# Side-chain recognition between a minibinder and ATP synthase subunit epsilon

The target was the epsilon subunit of the F0F1 ATP synthase of Aeriscardovia aeriphila. Its binding site lay mainly on beta strands, where aliphatic and aromatic side chains were bordered by polar and charged ones.

Target sequence: MMTDDSVKASRKQFDLNLVASDHPVFTSPAKFVVIPDVAGSMGFLPGHEPVLTILGKGRVRIVDAEGNRHFFDVDGGFASFDENKLTVAVPHCSEELHAAHTSAGEQA

Starting minibinder, 76 residues: DLEVEVAQDGDRLRFRAEPVDDAHVRVTLERLRADDGTVLEEVDMPMALTPEVIAALRSLFRRLLRRGRVVRVRRN

Predicted complex (target, then binder):
């Protein structure tokens, strides 16, 4: 009984782990993540099939389980999705905070 | 250092993790054309040896062994 509810709950989100040498690790439950695959953008949803891919230069876009958006600029790396967990490993990343401007660039 | 090569979907994937010093490892991941070994894509990056990086590399290693047909494993 309770096992069935646990399985259903795990399908509403997946675990994201973004690991970098020059940035504190970012760990969050997520609903949607887009990575800059070398062949184009690739998106991940809960329950995505296993994938291993090499990242190009671009932006990792994250919608966490609460609906908040996070953006990290990266210059290569890899991403591995398996068992409802996405691990992204990059040598360098920088978080592009929306808070450089509150609600879209009031000081731009 | 550790090297694993697996065959997957007509290509080969080669993963290598080489210690650089007490605090860093150099990670290389390559996608190779199966018929002649031409490197099609690669990443070559230093990573800090934090518990989180180690866990990510271990997860990648396990995944390669699960999904690919192992061609070679080498440990020095």

The binder initially met the target chiefly through its helix and its third and fourth strands, covering target Leu52, Ile54 and Phe78 and forming salt bridges with target Asp82 and Glu83. All structures and changes in binding were computed, and none was measured in the laboratory. Each binder mutant was made from the running best and compared with it.

## Glu42Ala

Binder Glu42, on the fourth strand, only grazed target Ile54. With alanine in its place, predicted binding was essentially unchanged, and the mutation was not kept. Alanine made the same marginal contact, suggesting that the carboxylate had contributed little.

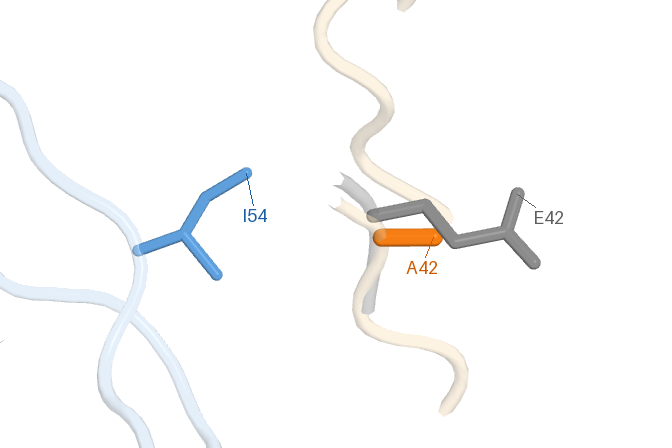
Glu42Ala beside target Ile54, with the old side chain gray, the new one orange and target residues blue. Dashes in these pictures mark polar contacts in a single prediction; some don't hold up in repeat predictions, and the text doesn't count them.

## Val53Tyr

Val53 of the binder helix, which rested against target Val19, was changed to tyrosine. The mutant was predicted to bind worse and was discarded. The tyrosine reached target Val19, Ala20, Ser21 and Ala89 and hydrogen-bonded to the target backbone at Ser21 and Val90. Accommodating a large ring and burying its hydroxyl may have cost more than these contacts returned.

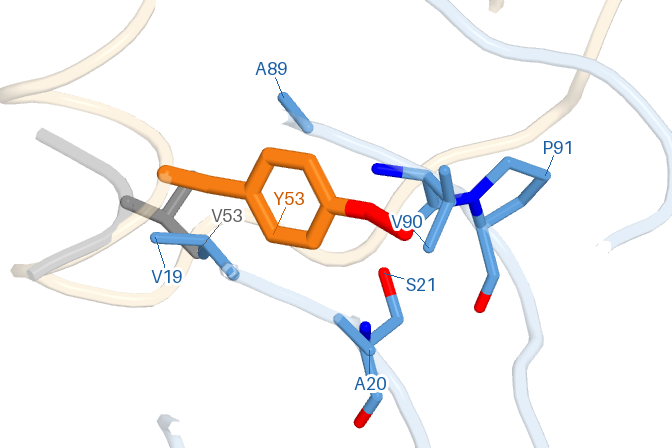
Val53Tyr among target Val19, Ala20, Ser21, Ala89 and Val90.

## Glu42Met

Methionine replaced binder Glu42, at the fringe of target Ile54. Predicted binding stayed about the same, so the starting design remained the running best. The flexible nonpolar chain still only brushed that isoleucine. Together with the alanine mutant, this suggested a position poorly placed to engage the target.

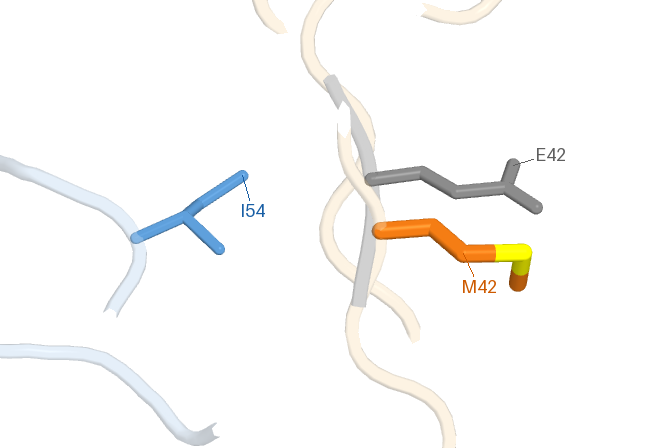
Glu42Met beside target Ile54.

## Ser59Pro

Ser59, a residue of the binder helix with no lasting target contact, became proline. The mutation was predicted to improve binding and was carried forward. Proline lay against target Lys85, while binder Val43 gained contact with target Phe78 and binder Ala48 now made a hydrogen bond between its backbone and that of target Ser21. Proline often distorts helices, but here its rigid ring may have suited the lysine's hydrocarbon stem or subtly reseated the binder.

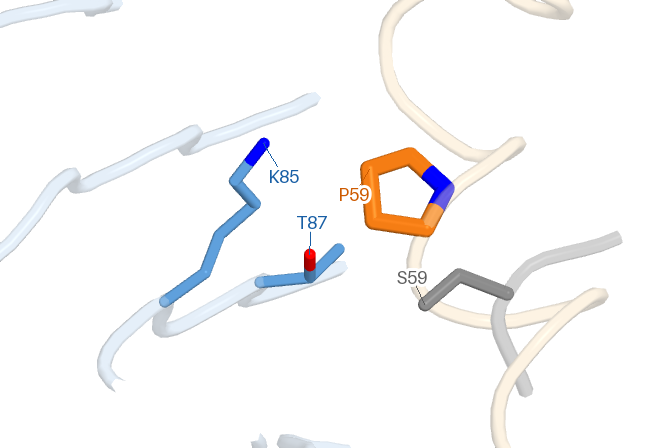
Ser59Pro with target Lys85 and Thr87.

## Gln8Arg

In the running best, Gln8 on the binder's first strand touched target Val51 and Leu52. Its replacement by arginine was computed to be strongly unfavorable, and glutamine stayed. Arginine hydrogen-bonded to the backbone of target Leu52 but lost the packing, and binder Val43 parted from target Phe78. A positive charge was probably hard to accommodate beside this nonpolar patch.

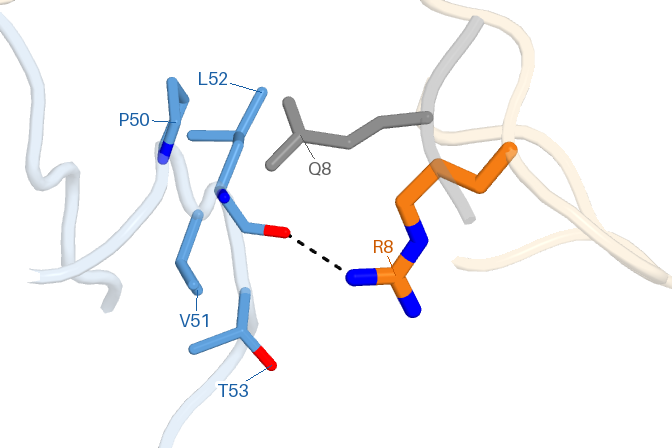
Gln8Arg with target Pro50, Val51, Leu52 and Thr53.

## Glu41Tyr

Binder Glu41, which met target Val38 from the fourth strand, was exchanged for tyrosine. Predicted binding was reduced, and the mutant was set aside. The ring touched the same valine and found no new partner, so it appeared to add bulk without improving the fit.

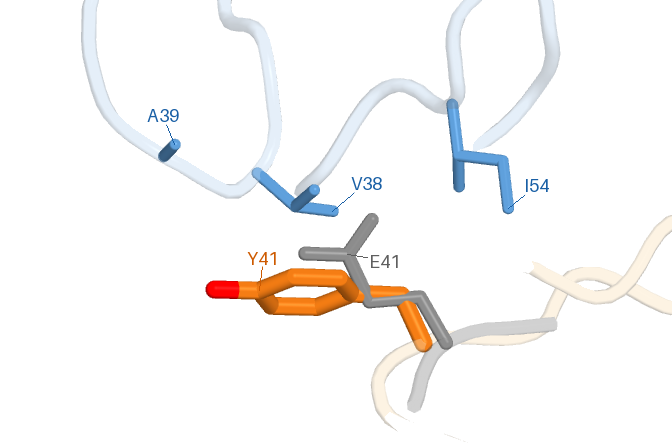
Glu41Tyr near target Val38, Ala39 and Ile54.

## Arg63Phe

Arg63 of the binder helix, which formed a salt bridge with target Asp82, was mutated to phenylalanine. This mutant was predicted to bind better and became the running best. The ring stayed in contact with the aspartate and also covered target Pro50, Val51 and Leu52. Burial of that nonpolar surface likely outweighed the lost ion pair, since salt bridges near solvent often yield little net energy.

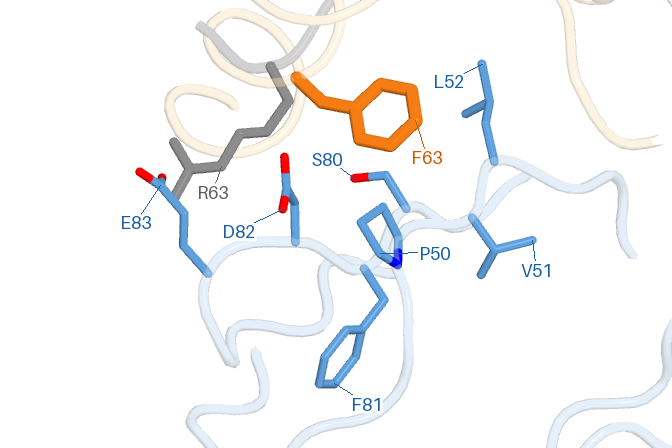
Arg63Phe among target Pro50, Val51, Leu52 and Asp82.

## Asp1Gly and Glu41Ala

Glycine replaced the binder's terminal Asp1, which had no stable target contact, and alanine replaced Glu41, next to target Val38. Predicted binding was improved, and both mutations were retained. Binder Ala41 touched target Ile54 as well as Val38. A small nonpolar group may have fitted there better than glutamate or tyrosine, although neither mutation was tested alone and the gain could not be assigned.

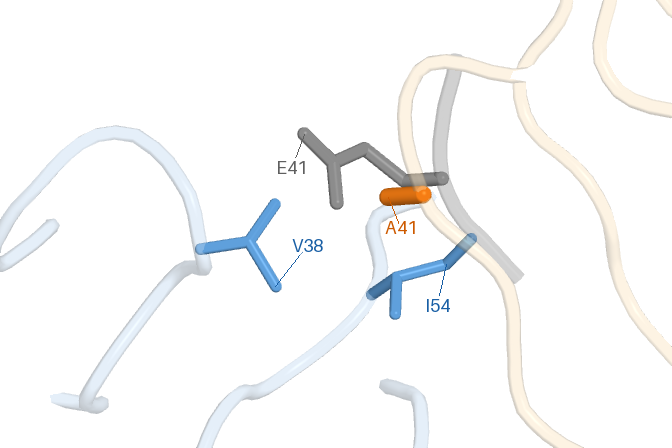
Glu41Ala with target Val38 and Ile54.

## Ala34Pro and Val71Leu

Binder Ala34, in a loop, became proline, and Val71, on the fifth strand, became leucine; neither had consistently touched the target. The pair was predicted to impair binding and was dropped. The new residues also lay outside the interface, yet binder Gln8 lost its hold on target Val51 and Leu52, while the helix gained contact with the latter. The effect was presumably indirect, and this mutant alone could not separate the two mutations.

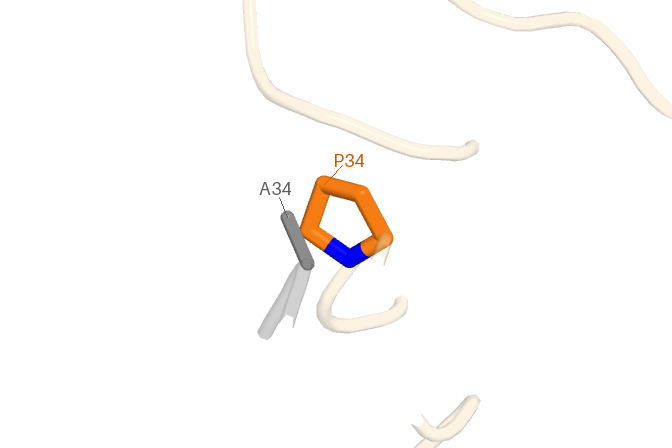
Ala34Pro, with no target residue near enough to draw.

## Ala17Arg

Arginine was introduced at binder Ala17, a second-strand position without a regular partner on the target. By the model, the mutant was less likely to bind, so alanine remained. Arginine found no partner either, but binder Gln8 lost its contacts and Val27 left target Phe78. Local contacts did not explain the result; a shift in the binder's sheet was one possibility.

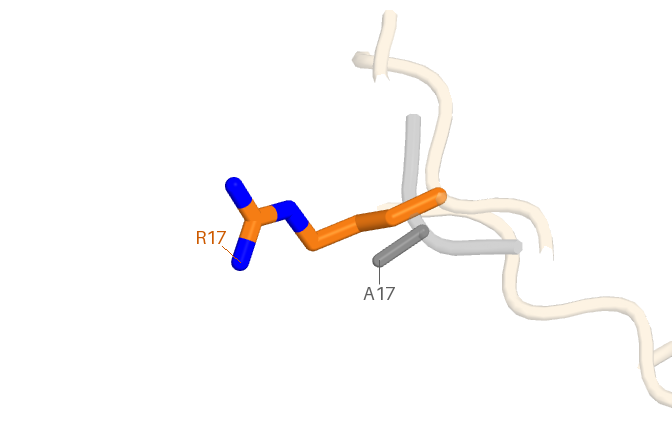
Ala17Arg, with no target residue within drawing range.

## Gln8Tyr

Binder Gln8, now touching target Val51 and hydrogen-bonded to the backbone of target Leu52, was changed to tyrosine. The mutation was computed to be roughly neutral and was not adopted. Tyrosine preserved a hydrogen bond to that leucine and also packed against it. Tolerance of so large a residue suggested that charge, more than size, had counted against arginine.

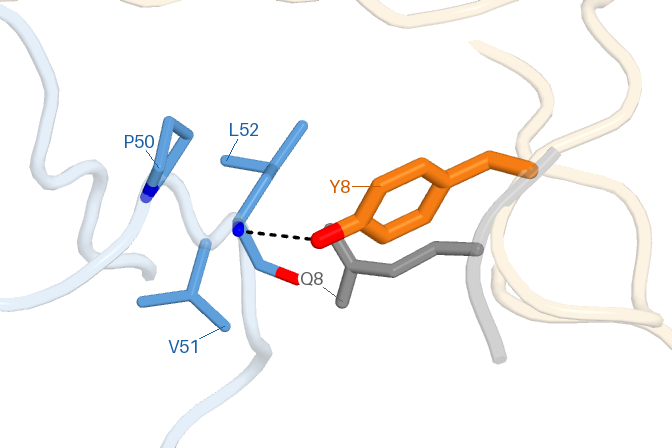
Gln8Tyr with target Pro50, Val51 and Leu52.

## Leu29Ala and Glu30Phe

On the binder's third strand, Leu29 spanned target Leu52, Ile54 and Phe78, whereas Glu30 scarcely reached target Ile54. They became alanine and phenylalanine, respectively. The mutant was predicted to bind far worse and was rejected. It could not be placed reliably on the target, leaving its contacts unknown. Removing the leucine from a hydrophobic cluster was a plausible cause, but the phenylalanine could also have contributed.

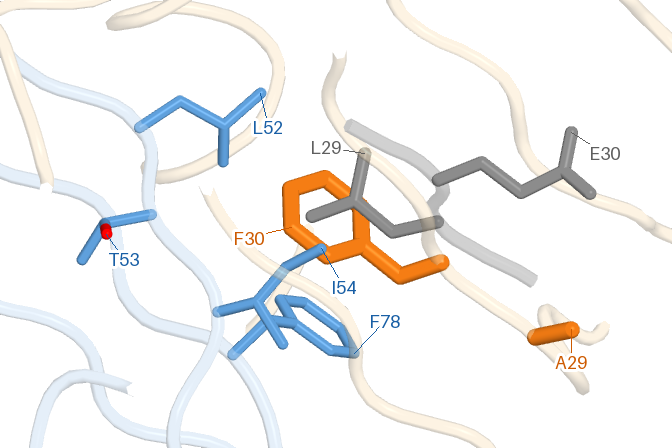
Leu29Ala and Glu30Phe laid onto the earlier pose, with target Leu52, Thr53, Ile54 and Phe78.

## Pro59Glu

Binder Pro59, lying against target Lys85, was replaced by glutamate. The change was computed to be unfavorable, and proline was kept. Despite its complementary charge, glutamate formed no salt bridge and only skimmed target Lys85 and Thr87. As with serine, the comparison suggested that proline's shape or backbone constraint was worth more here than polarity.

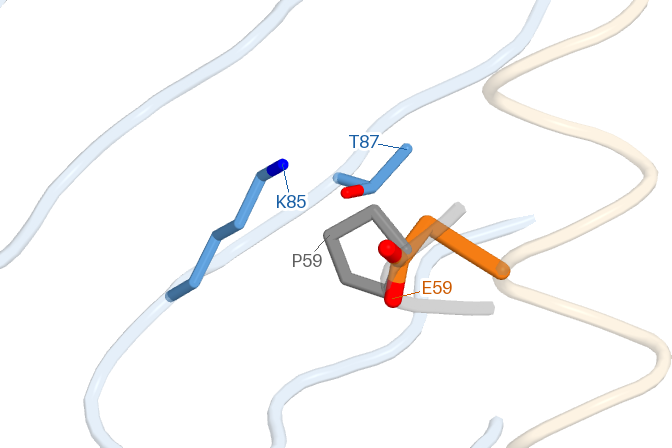
Pro59Glu with target Lys85 and Thr87.

## Leu32Tyr

Leu32, on the binder's third strand, had no sustained contact with the target. Tyrosine there left predicted binding about the same and was not retained. It too stayed clear of the target, which probably explained the indifference.

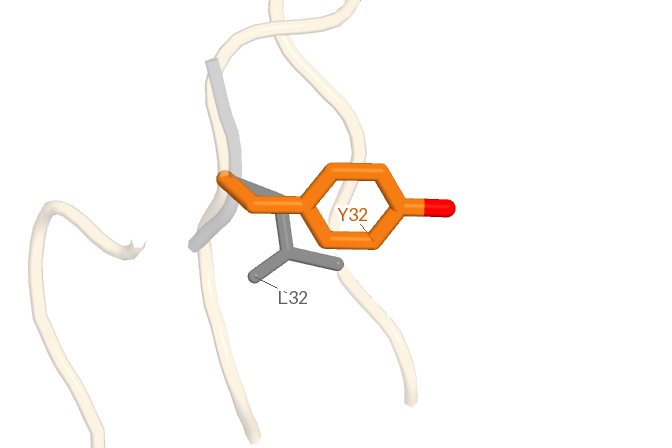
Leu32Tyr, with no target residue close enough to show.

## Val71Leu

Binder Val71, outside the interface, was now changed to leucine alone. Predicted binding was effectively unchanged, and the running best stood. Leucine made no stable target contact. The result pointed to Ala34Pro, alone or in combination, as the liability in the earlier pair. Binder Gln8 lost the same contacts here as in that pair, so their loss was not a sufficient explanation.

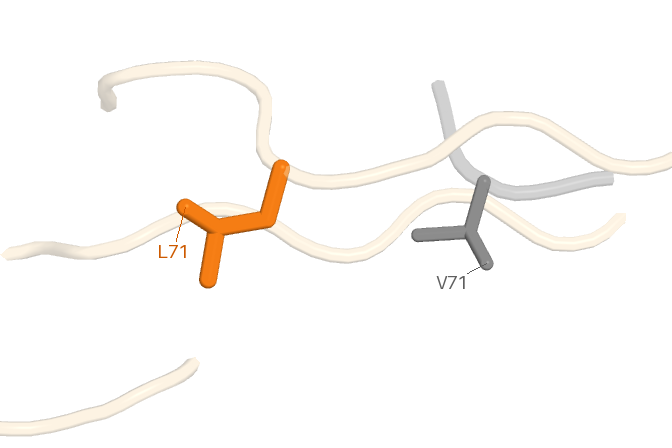
Val71Leu, with the old binder laid onto the new pose and no target residue in range.

## Leu60Val and Arg66Ser

In the binder helix, Leu60 touched target Phe78, and Arg66 formed salt bridges with target Asp82 and Glu83. With valine and serine in their respective places, the mutant was predicted to bind about as well, and it was not carried forward. Valine met target Phe78 and Thr87, while serine hardly reached the aspartate. Either the salt bridges mattered little or the two changes offset each other.

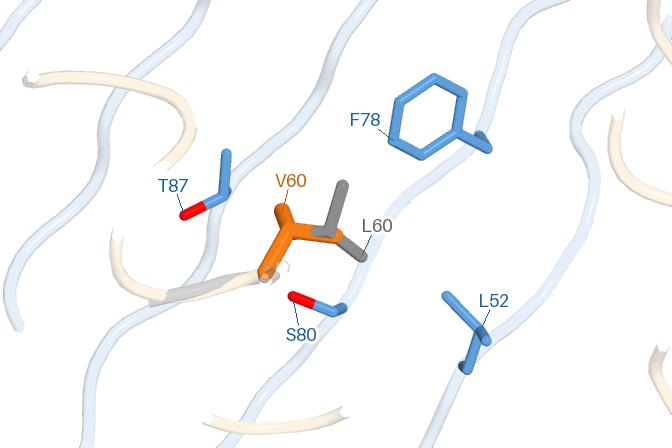
Leu60Val with target Leu52, Phe78, Ser80 and Thr87.

## Leu29Tyr

Binder Leu29, seated among target Leu52, Ile54 and Phe78, was enlarged to tyrosine. Predicted binding was sharply reduced, and leucine stayed. Tyrosine touched the same residues, but contacts shifted elsewhere, and binder Arg66 lost its salt bridge to target Asp82. The larger, more polar side chain probably fitted the cluster poorly. With the alanine-containing mutant, this suggested a narrow size preference.

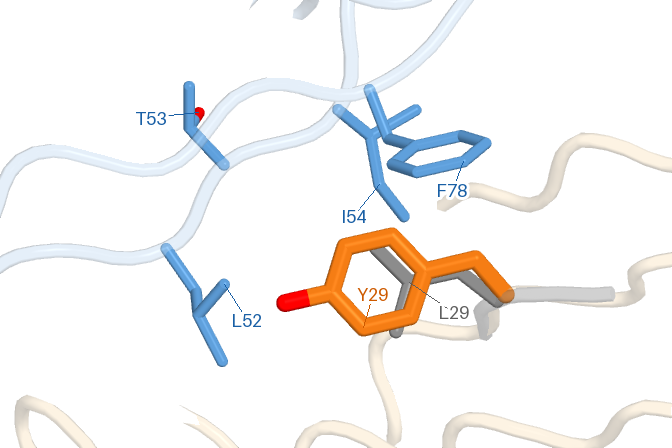
Leu29Tyr among target Leu52, Thr53, Ile54 and Phe78.

## The final design and the target's preferences

The best design carried Asp1Gly, Glu41Ala, Ser59Pro and Arg63Phe. It was predicted to bind far better than the starting design, with a confidently modelled interface.

Final sequence: GLEVEVAQDGDRLRFRAEPVDDAHVRVTLERLRADDGTVLAEVDMPMALTPEVIAALRPLFRFLLRRGRVVRVRRN

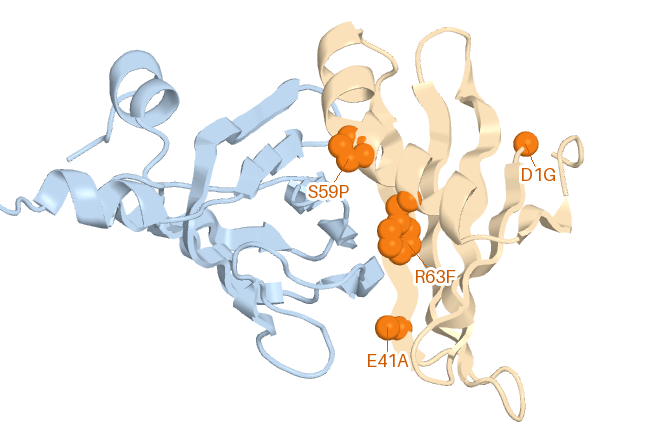
The final complex, with the target pale blue, the binder pale orange and side chains that differ from the start as orange spheres.

The predictions favored a hydrophobic center over target Leu52, Ile54 and Phe78, formed by binder Leu29 with support from Val43, Met45 and Leu60. Around it, they favored phenylalanine at binder position 63, over target Pro50 to Leu52, and proline at 59, against target Lys85. Binder position 41 seemed to suit a small nonpolar residue, although alanine was tested only alongside Asp1Gly. Position 8 accepted uncharged side chains able to hydrogen-bond to the target backbone, while positions 32, 42 and 71 tolerated the substitutions tried.

The predictions disfavored tyrosine at binder positions 29, 41 and 53, arginine at 8 and 17, glutamate at 59, and probably alanine at 29 and proline at 34. Overall, they rewarded nonpolar side chains of fitting size more than added bulk or nominal charge pairing.